# Fitting an antibody to a single-stranded DNA-binding protein

A surface that mixes exposed hydrophobic side chains with charged ones poses a dilemma: a binder must cover the former without stranding the latter away from water or a polar partner. An antibody Fv faced this problem at a site built mostly of strands, on a plasmid-derived single-stranded DNA-binding protein from Alphaproteobacteria.

Target: MRSVNRHTLLGHVGNIIPFENVLKVNIATNREWQADGERKSATDWVQVTILDKKQAEWIEEHVGQGDLVYVESRISNSSYERDGERVYATDVIAQLFNLVSKKVA

Starting Fv: VH: QVQLVQSGAEVKKPGASVKVSCKASGYTGDLAFDHWVRQAPGQGLEWMGRILLYDGRTKYAPRLQDRVTMTRDTSTSTVYMELSSLRSEDTAVYYCARSNISANEPMGYWGQGTTVTVSS VL: DVVMTQSPLSLPVTLGQPASISCKSSQSFKEEFSKTLFNWFQQRPGQSPRRLIYEASKRSSGVPDRFSGSGSGTDFTLKISRVEAEDVGVYYCMQTLGSLSTFGQGTRLEIK

Computed backbone of the complex, before any changes:
């Protein structure tokens, strides 16, 4: 197989949102850069979709807000009509989801 | 707008099978569940099962799992529900309904319904 | 298996008056998840069902603001602040969590 579609994250869990048997997990990552001689920083939020039922159940049981996680995923697009307009969505679909460390209470 | 158009009414004899189709338009992608829900005359809604368009995995109501099969044809944007070993109590209107996973929209789009009548 | 129990099953209401429908789930969930998975549907006479409320309290597009949903855990409520003639129909609650999707028995709303 010669195609590669791989996205990776190491970041902290925000909220976890169930949708039927699917789980949506918002993950924060931080980045820094230089602009105009100043150090700038930002937080990027990525929502990861967990389609696998067993993986989603494990995450619901063991993973919470603030936990550090490592995710490998693939990216795919969809579109649909809403109120006469075409809406485009990009989905980040988990393939590997590992708990790296728990948030210290 | 997302539209779900179902196949036409069916009349069947006990012991036969029926296959109802549900064709979607206005949606591109495969992060959706298509659900099937039936309603016998004068009765409430009964969930039958669902299929994930992404890979075709299914989950069926335990009462029906021995007789129901759901499949999809991604090339035609069509989902099928087949119910075998029909009985008179399977007489109902059969609806398809779609959950858009990307948009967090559970069962927001419904087909027009397909009447299936099972009579001797 | 999850059982969704609605009350009342029949709800005659005077036009312009408020209406309230209760739904109780037989399965207890984490509070933050219970709302996310809870929905209300309306079926007008002769029509397909339509979703009114999702995530316990969010109105679907095109649903008038006289409809509101609330609740958490195992107890959920749909309210209509002022019933109009077009509100005649059957209302169903529905929930999915860890098990299969399940509808309540339905509540028939009628104008007296």
């Amino acid at each position: 197989m010669r195609s590669v579609n791989r996205h990776t994250l190491l970041g902290h869990v925000g909220n976890i949102i169930p949708f039927e048997n699917v789980l949506k997990v918002n993950i924060a990552t931080n980045r820094e850069w230089q602009a105009d001689g100043e150090r700038k920083s930002a937080t990027d939020w990525v929502q990861v979709t967990i389609l696998d039922k067993k993986q989603a159940e494990w995450i619901e049981e063991h993973v919470g807000q603030g936990d550090l996680v490592y995710v490998e995923s693939r990216i795919s697009n969809s579109s649909y009509e809403r109120d006469g307009e075409r809406v485009y969505a990009t989905d980040v679909i988990a393939q590997l989801f590992n708990l790296v460390s728990k948030k210290v209470a | 707008q997302v539209q779900l158009v179902q196949s036409g009414a069916e009349v069947k004899k006990p012991g036969a099978s029926v296959k109802v189709s549900c064709k979607a338009s206005g949606y591109t992608g495969d992060l959706a569940f298509d659900h099937w829900v039936r309603q016998a005359p004068g009765q409430g809604l009964e969930w039958m099962g669902r299929i994930l368009l992404y890979d075709g995995r299914t989950k069926y109501a335990p009462r029906l799992q021995d007789r129901v099969t759901m499949t999809r044809d991604t090339s035609t944007s069509t989902v099928y529900m087949e119910l075998s070993s029909l009985r008179s109590e399977d007489t109902a209107v059969y609806y398809c309904a779609r959950s858009n996973i990307s948009a967090n929209e559970p069962m927001g789009y419904w087909g027009q319904g397909t009447t299936v009548t099972v009579s001797s | 298996d999850v059982v969704m129990t609605q009350s009342p099953l029949s709800l005659p209401v005077t036009l312009g008056q408020p209406a309230s429908i209760s739904c109780k789930s037989s399965q207890s969930f984490k509070e933050e998840f219970s709302k996310t998975l809870f929905n209300w549907f309306q079926q007008r006479p002769g029509q397909s069902p339509r979703r009114l409320i999702y995530e316990a309290s969010k109105r679907s597009s095109g649903v008038p603001d006289r409809f509101s949903g609330s609740g958490s855990g195992t107890d959920f409520t749909l309210k209509i602040s002022r019933v109009e003639a077009e509100d005649v129909g059957v209302y169903y609650c529905m929930q999915t969590l860890g098990s299969l999707s399940t509808f309540g028995q339905g509540t028939r709303l009628e104008i007296k």

All structures and binding outcomes were computed, and none was measured. Numbering is sequential along each chain. Antibody residues are marked heavy or light, and the rest belong to the target. Each mutant was made from, and compared with, the baseline, the best design up to that point.

## Heavy Gly26 to Arg and light Leu37 to Val

Heavy Gly26 shared a backbone hydrogen bond with Glu81, and light Leu37 rested against Pro18. Introducing Arg and Val, respectively, left predicted affinity about the same, and neither was kept. The arginine formed a salt bridge with Glu81 but lay near Arg86, while the valine only grazed Pro18. Gains and losses may have cancelled.

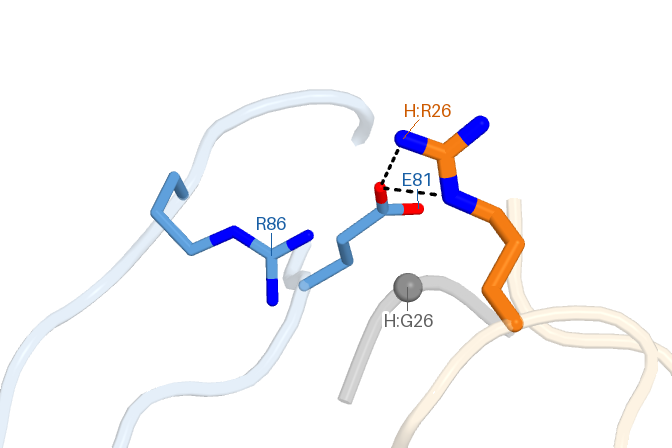
Heavy Gly26 to Arg beside Glu81 and Arg86, with the old residue gray, the new orange and the target's residues blue. In every panel, a dashed line is a polar contact in that particular model; the description keeps to bonds found in a majority of the models.

## Heavy Arg57 to Asp and heavy Asn100 to Leu

Heavy Arg57 hydrogen-bonded to the Leu51 backbone, and heavy Asn100 lay against Tyr80. Their replacement by Asp and Leu helped predicted binding, and this mutant became the baseline. The aspartate paired with Lys53, heavy Lys59 no longer crowded that like charge, and the leucine maintained contact with Tyr80. Better charge balance or a more hydrophobic partner for the ring could have been responsible, but neither replacement was tested alone.

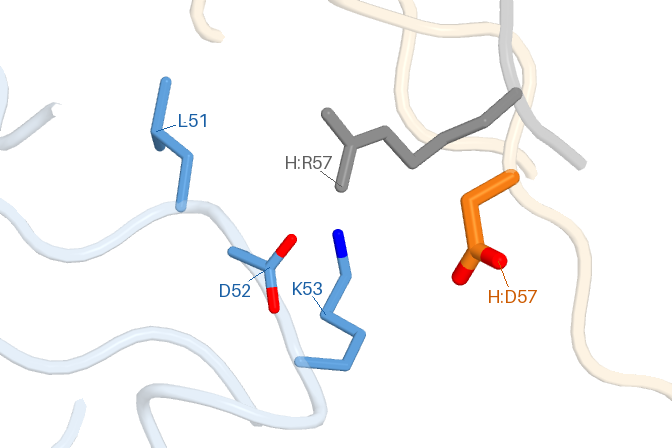
Heavy Arg57 to Asp, with target Leu51, Asp52 and Lys53.

## Heavy Phe33 to Trp and light Ser61 to Phe

Heavy Phe33 touched Phe19, Glu20 and Val22, while light Ser61 hydrogen-bonded to Asp83. The binder was altered to carry Trp and Phe there, and its modelled grip loosened. The tryptophan additionally reached Asn21, and the new phenylalanine met Asp83 without a hydrogen bond. Either excess bulk or an apolar ring against a carboxylate might have hurt. Both were dropped.

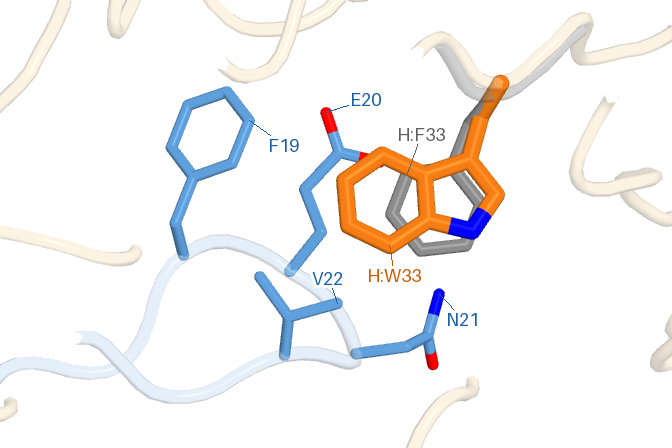
Heavy Phe33 to Trp, with target Phe19, Glu20, Asn21 and Val22.

## Heavy Leu31 to Ile

Heavy Leu31 nestled against Leu51, Asp91 and Ile93. Introducing Ile roughly preserved predicted affinity, so the baseline stood. The isomer touched the same three residues, suggesting that this patch tolerated either branching pattern.

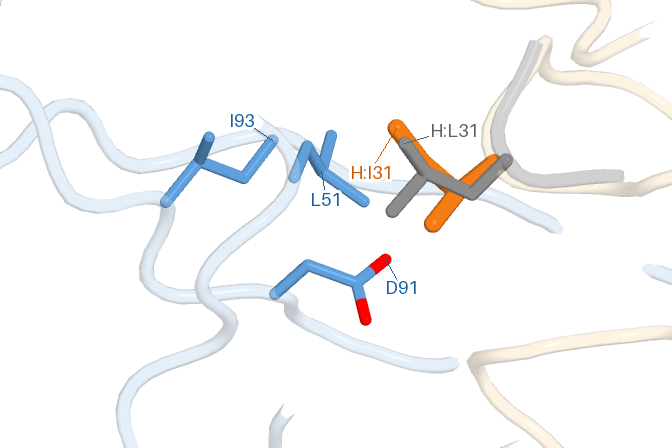
Heavy Leu31 to Ile, with target Leu51, Asp91 and Ile93.

## Heavy Leu52 to Ile

Heavy Leu52 only brushed Lys53. Ile in its place made little difference to predicted binding and was not retained. It brushed Asn21 instead, and probably neither marginal contact contributed much.

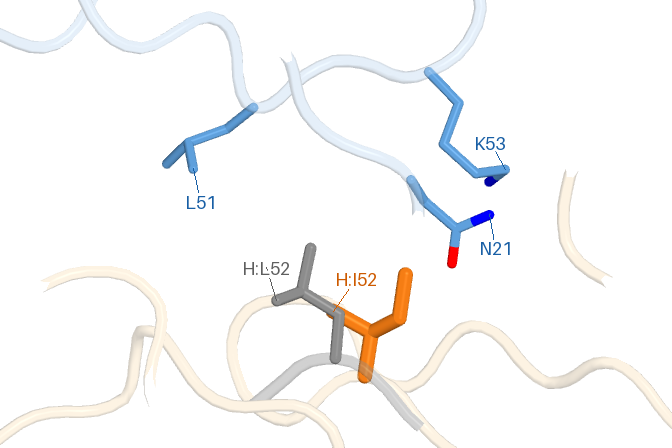
Heavy Leu52 to Ile, with target Asn21, Leu51 and Lys53.

## Heavy Ser102 to Asp

Heavy Ser102 hydrogen-bonded to Ser78 and Asp91. With Asp there, the computed grip stayed much as it was, and serine remained. The aspartate held the bond to Ser78 and contacted Ala89 and Asp91. The added packing may have offset repulsion between the neighboring carboxylates.

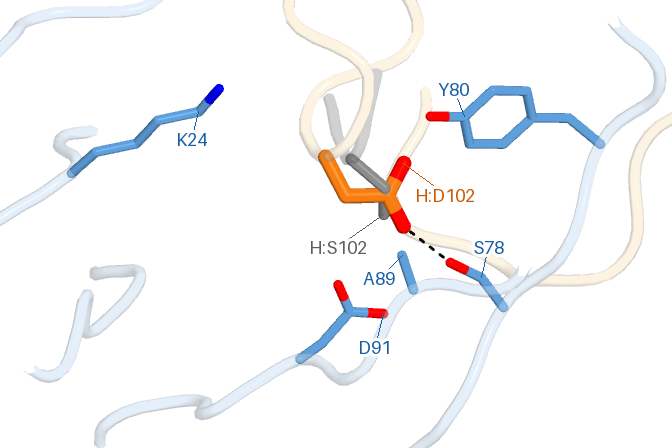
Heavy Ser102 to Asp, with target Ser78, Ala89 and Asp91.

## Heavy Leu31 to His

Heavy Leu31 still spanned Leu51, Asp91 and Ile93. Introducing His lowered predicted affinity, and the mutant was set aside. The histidine gained a hydrogen bond to Asp91 but lost contact with Leu51. Since isoleucine had been tolerated, aliphatic coverage seemed worth more here than an extra polar bond.

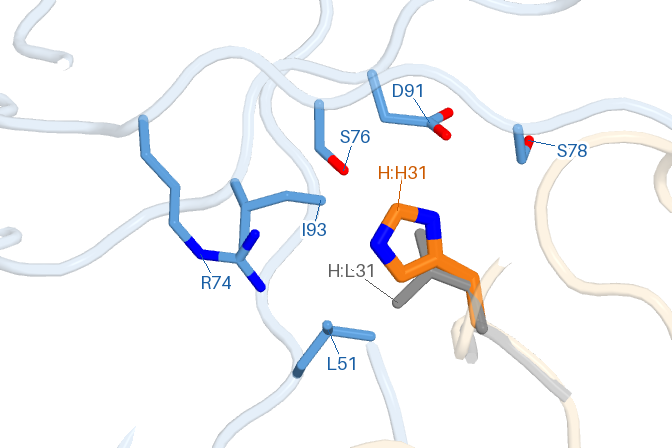
Heavy Leu31 to His, with target Leu51, Asp91 and Ile93.

## Light Thr36 to Tyr

Light Thr36 sat against Pro18. Exchanging it for Tyr helped predicted binding and gave a new baseline. The tyrosine covered both Ile17 and Pro18, while light Phe33 gained contact with Leu23 and light Leu37 with Glu20. The larger ring probably buried hydrophobic surface beyond the reach of threonine.

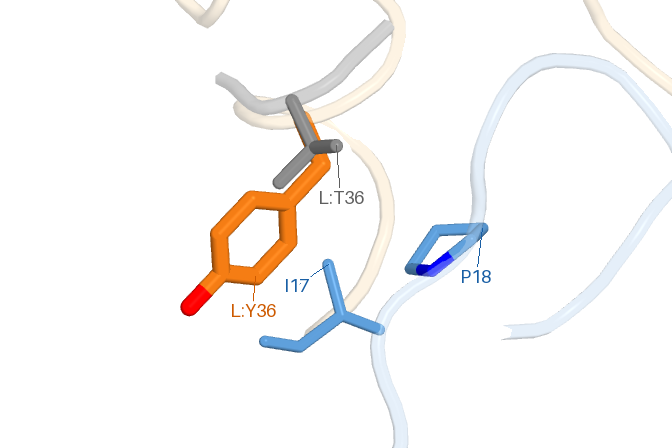
Light Thr36 to Tyr, with target Ile17 and Pro18.

## Heavy Phe33 to Tyr and light Tyr36 to Val

Heavy Phe33 contacted Phe19, Glu20 and Val22, and light Tyr36 covered Ile17 and Pro18. When they became Tyr and Val, respectively, the modelled grip loosened greatly, and both replacements were discarded. The new tyrosine lost Phe19, and the valine lost Ile17. The neighboring contacts with Leu23 and Glu20 that had accompanied light Tyr36 also vanished. Reduced hydrophobic coverage was a likely cause, though the two effects could not be separated.

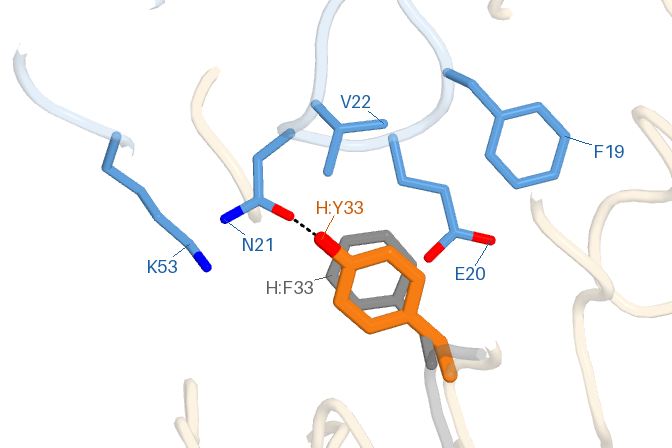
Heavy Phe33 to Tyr, with target Phe19, Glu20 and Val22.

## Light Phe29 to Tyr

Light Phe29 scarcely reached Glu60. Introducing Tyr kept predicted affinity about level, and the baseline was unchanged. The added hydroxyl hydrogen-bonded to Glu60, perhaps merely replacing a bond that water could supply.

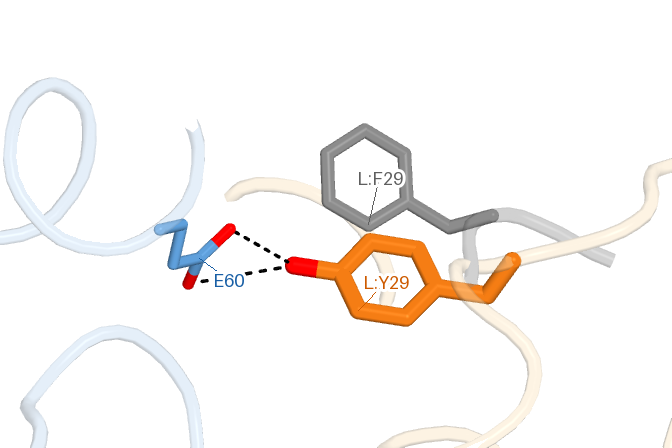
Light Phe29 to Tyr, with target Glu60.

## Heavy Phe33 to Arg

Heavy Phe33 lay across Phe19, Glu20 and Val22. Arg at this position hurt predicted binding and was not carried forward. It made a salt bridge with Glu20 and a hydrogen bond to Asn21, but left Phe19 and Val22, and heavy Arg50 lost its own bond to Asn21. Accommodating a long, charged side chain may have cost more than the new bonds returned.

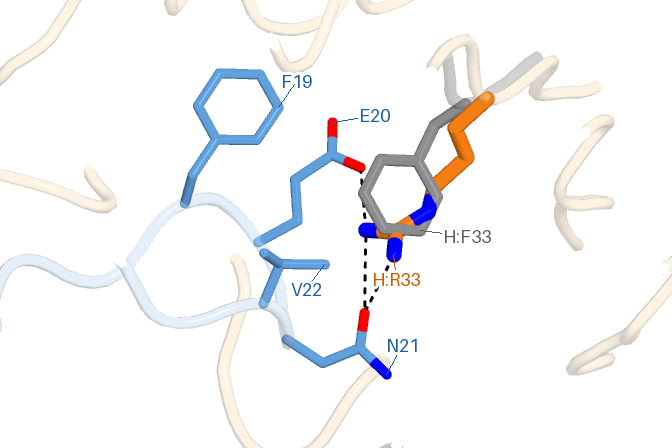
Heavy Phe33 to Arg, with target Phe19, Glu20, Asn21 and Val22.

## Heavy Tyr27 to Met and heavy Arg50 to His

Heavy Tyr27 leaned on Ser78 and Tyr80, and heavy Arg50 hydrogen-bonded to Asn21. Altering them to Met and His left the computed grip essentially as it was, so neither was adopted. The methionine still touched Tyr80, whereas the histidine made only glancing contacts. Gains elsewhere, including a backbone hydrogen bond between heavy Val2 and Glu81, may have compensated.

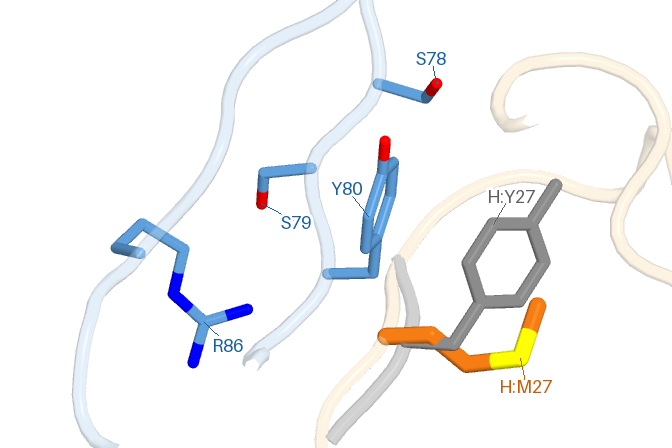
Heavy Tyr27 to Met, with target Ser78, Ser79, Tyr80 and Arg86.

## Heavy Phe33 to Ile

The baseline still placed heavy Phe33 against Phe19, Glu20 and Val22. Introducing Ile raised predicted affinity, and the mutant became the baseline. The isoleucine retained only the Glu20 contact. Meanwhile, Asn21 gained a hydrogen bond with heavy Tyr54 and lost those with heavy Arg50 and light Ser99. These contacts did not explain the improvement. A compact side chain may simply have fitted better, consistent with the poorer predictions for mutants carrying Trp, Tyr or Arg here.

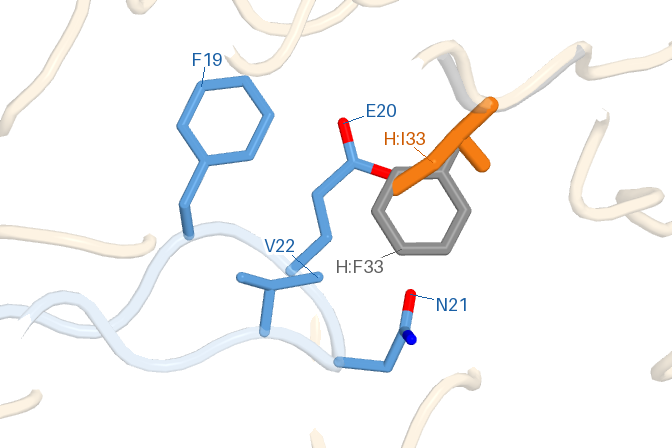
Heavy Phe33 to Ile, with target Phe19, Glu20, Asn21 and Val22.

## Heavy Asn104 to Met and light Leu37 to Phe

Heavy Asn104 skimmed Phe19 and Lys24, and light Leu37 rested on Pro18. Replacing them with Met and Phe hurt predicted binding, and the baseline stood. The methionine pressed against Ile17, Phe19 and Lys24, and the phenylalanine against Pro18 and Glu20. However, heavy Ser102 lost its bond to Ser78, and light Phe33 lost contact with Leu23 and Glu60. The added bulk at either position may have displaced useful neighbors.

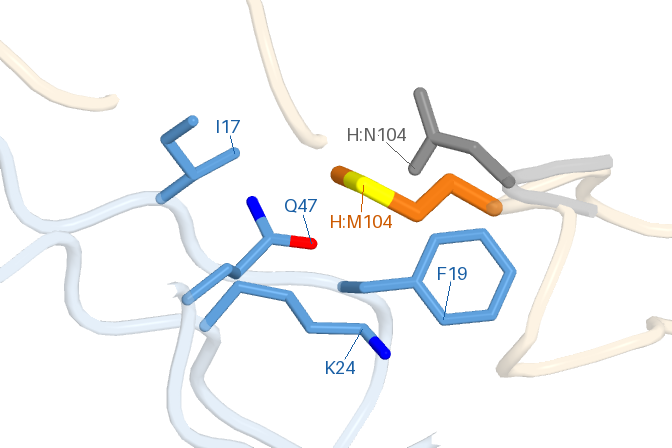
Heavy Asn104 to Met, with target Ile17, Phe19 and Lys24.

## Heavy Thr28 to His

Heavy Thr28 formed a backbone-to-backbone hydrogen bond with Ser79. The binder was altered to His there, with little change in its modelled grip, and threonine was retained. The same bond persisted, as was reasonable for an interaction involving neither side chain.

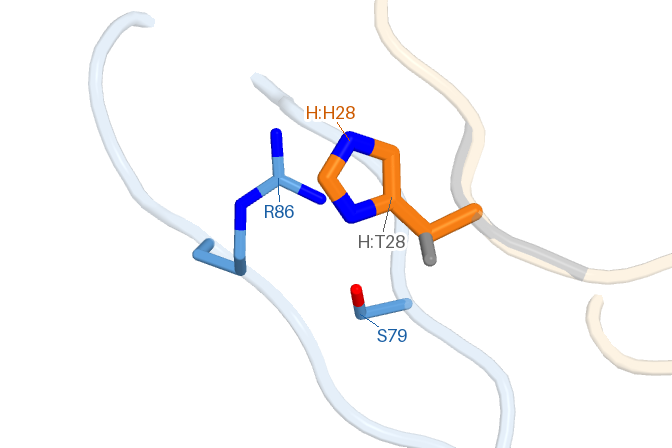
Heavy Thr28 to His, with target Ser79 and Arg86.

## What the predictions favored

The best design combined heavy Phe33 to Ile, heavy Arg57 to Asp, heavy Asn100 to Leu and light Thr36 to Tyr. It was predicted to bind far better than the start, with a confidently modelled interface.

Final Fv: VH: QVQLVQSGAEVKKPGASVKVSCKASGYTGDLAIDHWVRQAPGQGLEWMGRILLYDGDTKYAPRLQDRVTMTRDTSTSTVYMELSSLRSEDTAVYYCARSLISANEPMGYWGQGTTVTVSS VL: DVVMTQSPLSLPVTLGQPASISCKSSQSFKEEFSKYLFNWFQQRPGQSPRRLIYEASKRSSGVPDRFSGSGSGTDFTLKISRVEAEDVGVYYCMQTLGSLSTFGQGTRLEIK

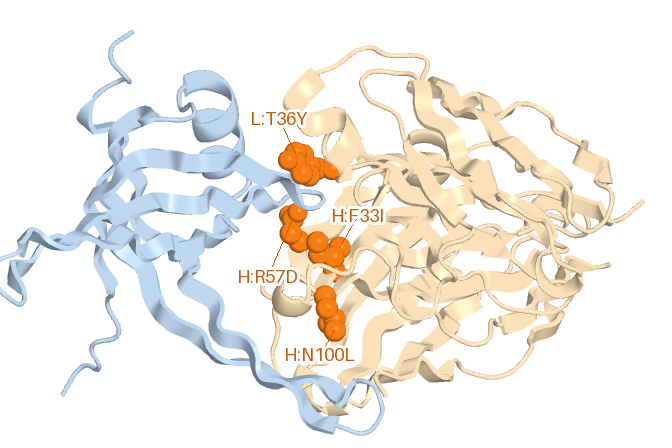
The final complex, with the target pale blue, the binder pale orange and side chains that differ from the start as orange spheres.

The predictions favored covering three hydrophobic patches. Ile17, Pro18 and Phe19 were met by an aromatic ring at light 36, supported by light Phe33, light Leu37, heavy Ile101 and heavy Pro106. Leu51 and Ile93 suited an aliphatic residue, Leu or Ile, at heavy 31. Tyr80 was covered by heavy Tyr27, heavy Ala103 and heavy Leu100. That leucine was favored jointly with an acid at heavy 57, although the salt bridge to Lys53 was absent from the final model.

Beside Glu20, the preferred arrangement was a compact apolar side chain at heavy 33, with hydrogen bonds supplied by heavy His35 and heavy Ser99. Elsewhere, heavy Ser102 bonded to Ser78 and Asp91, and the backbone at heavy 26 and heavy 28 paired with a target strand.

The predictions argued against His at heavy 31, large or positively charged residues at heavy 33, short side chains at light 36, and enlarging heavy 104 and light 37 together. An extra hydrogen bond or salt bridge was no guarantee of tighter predicted binding.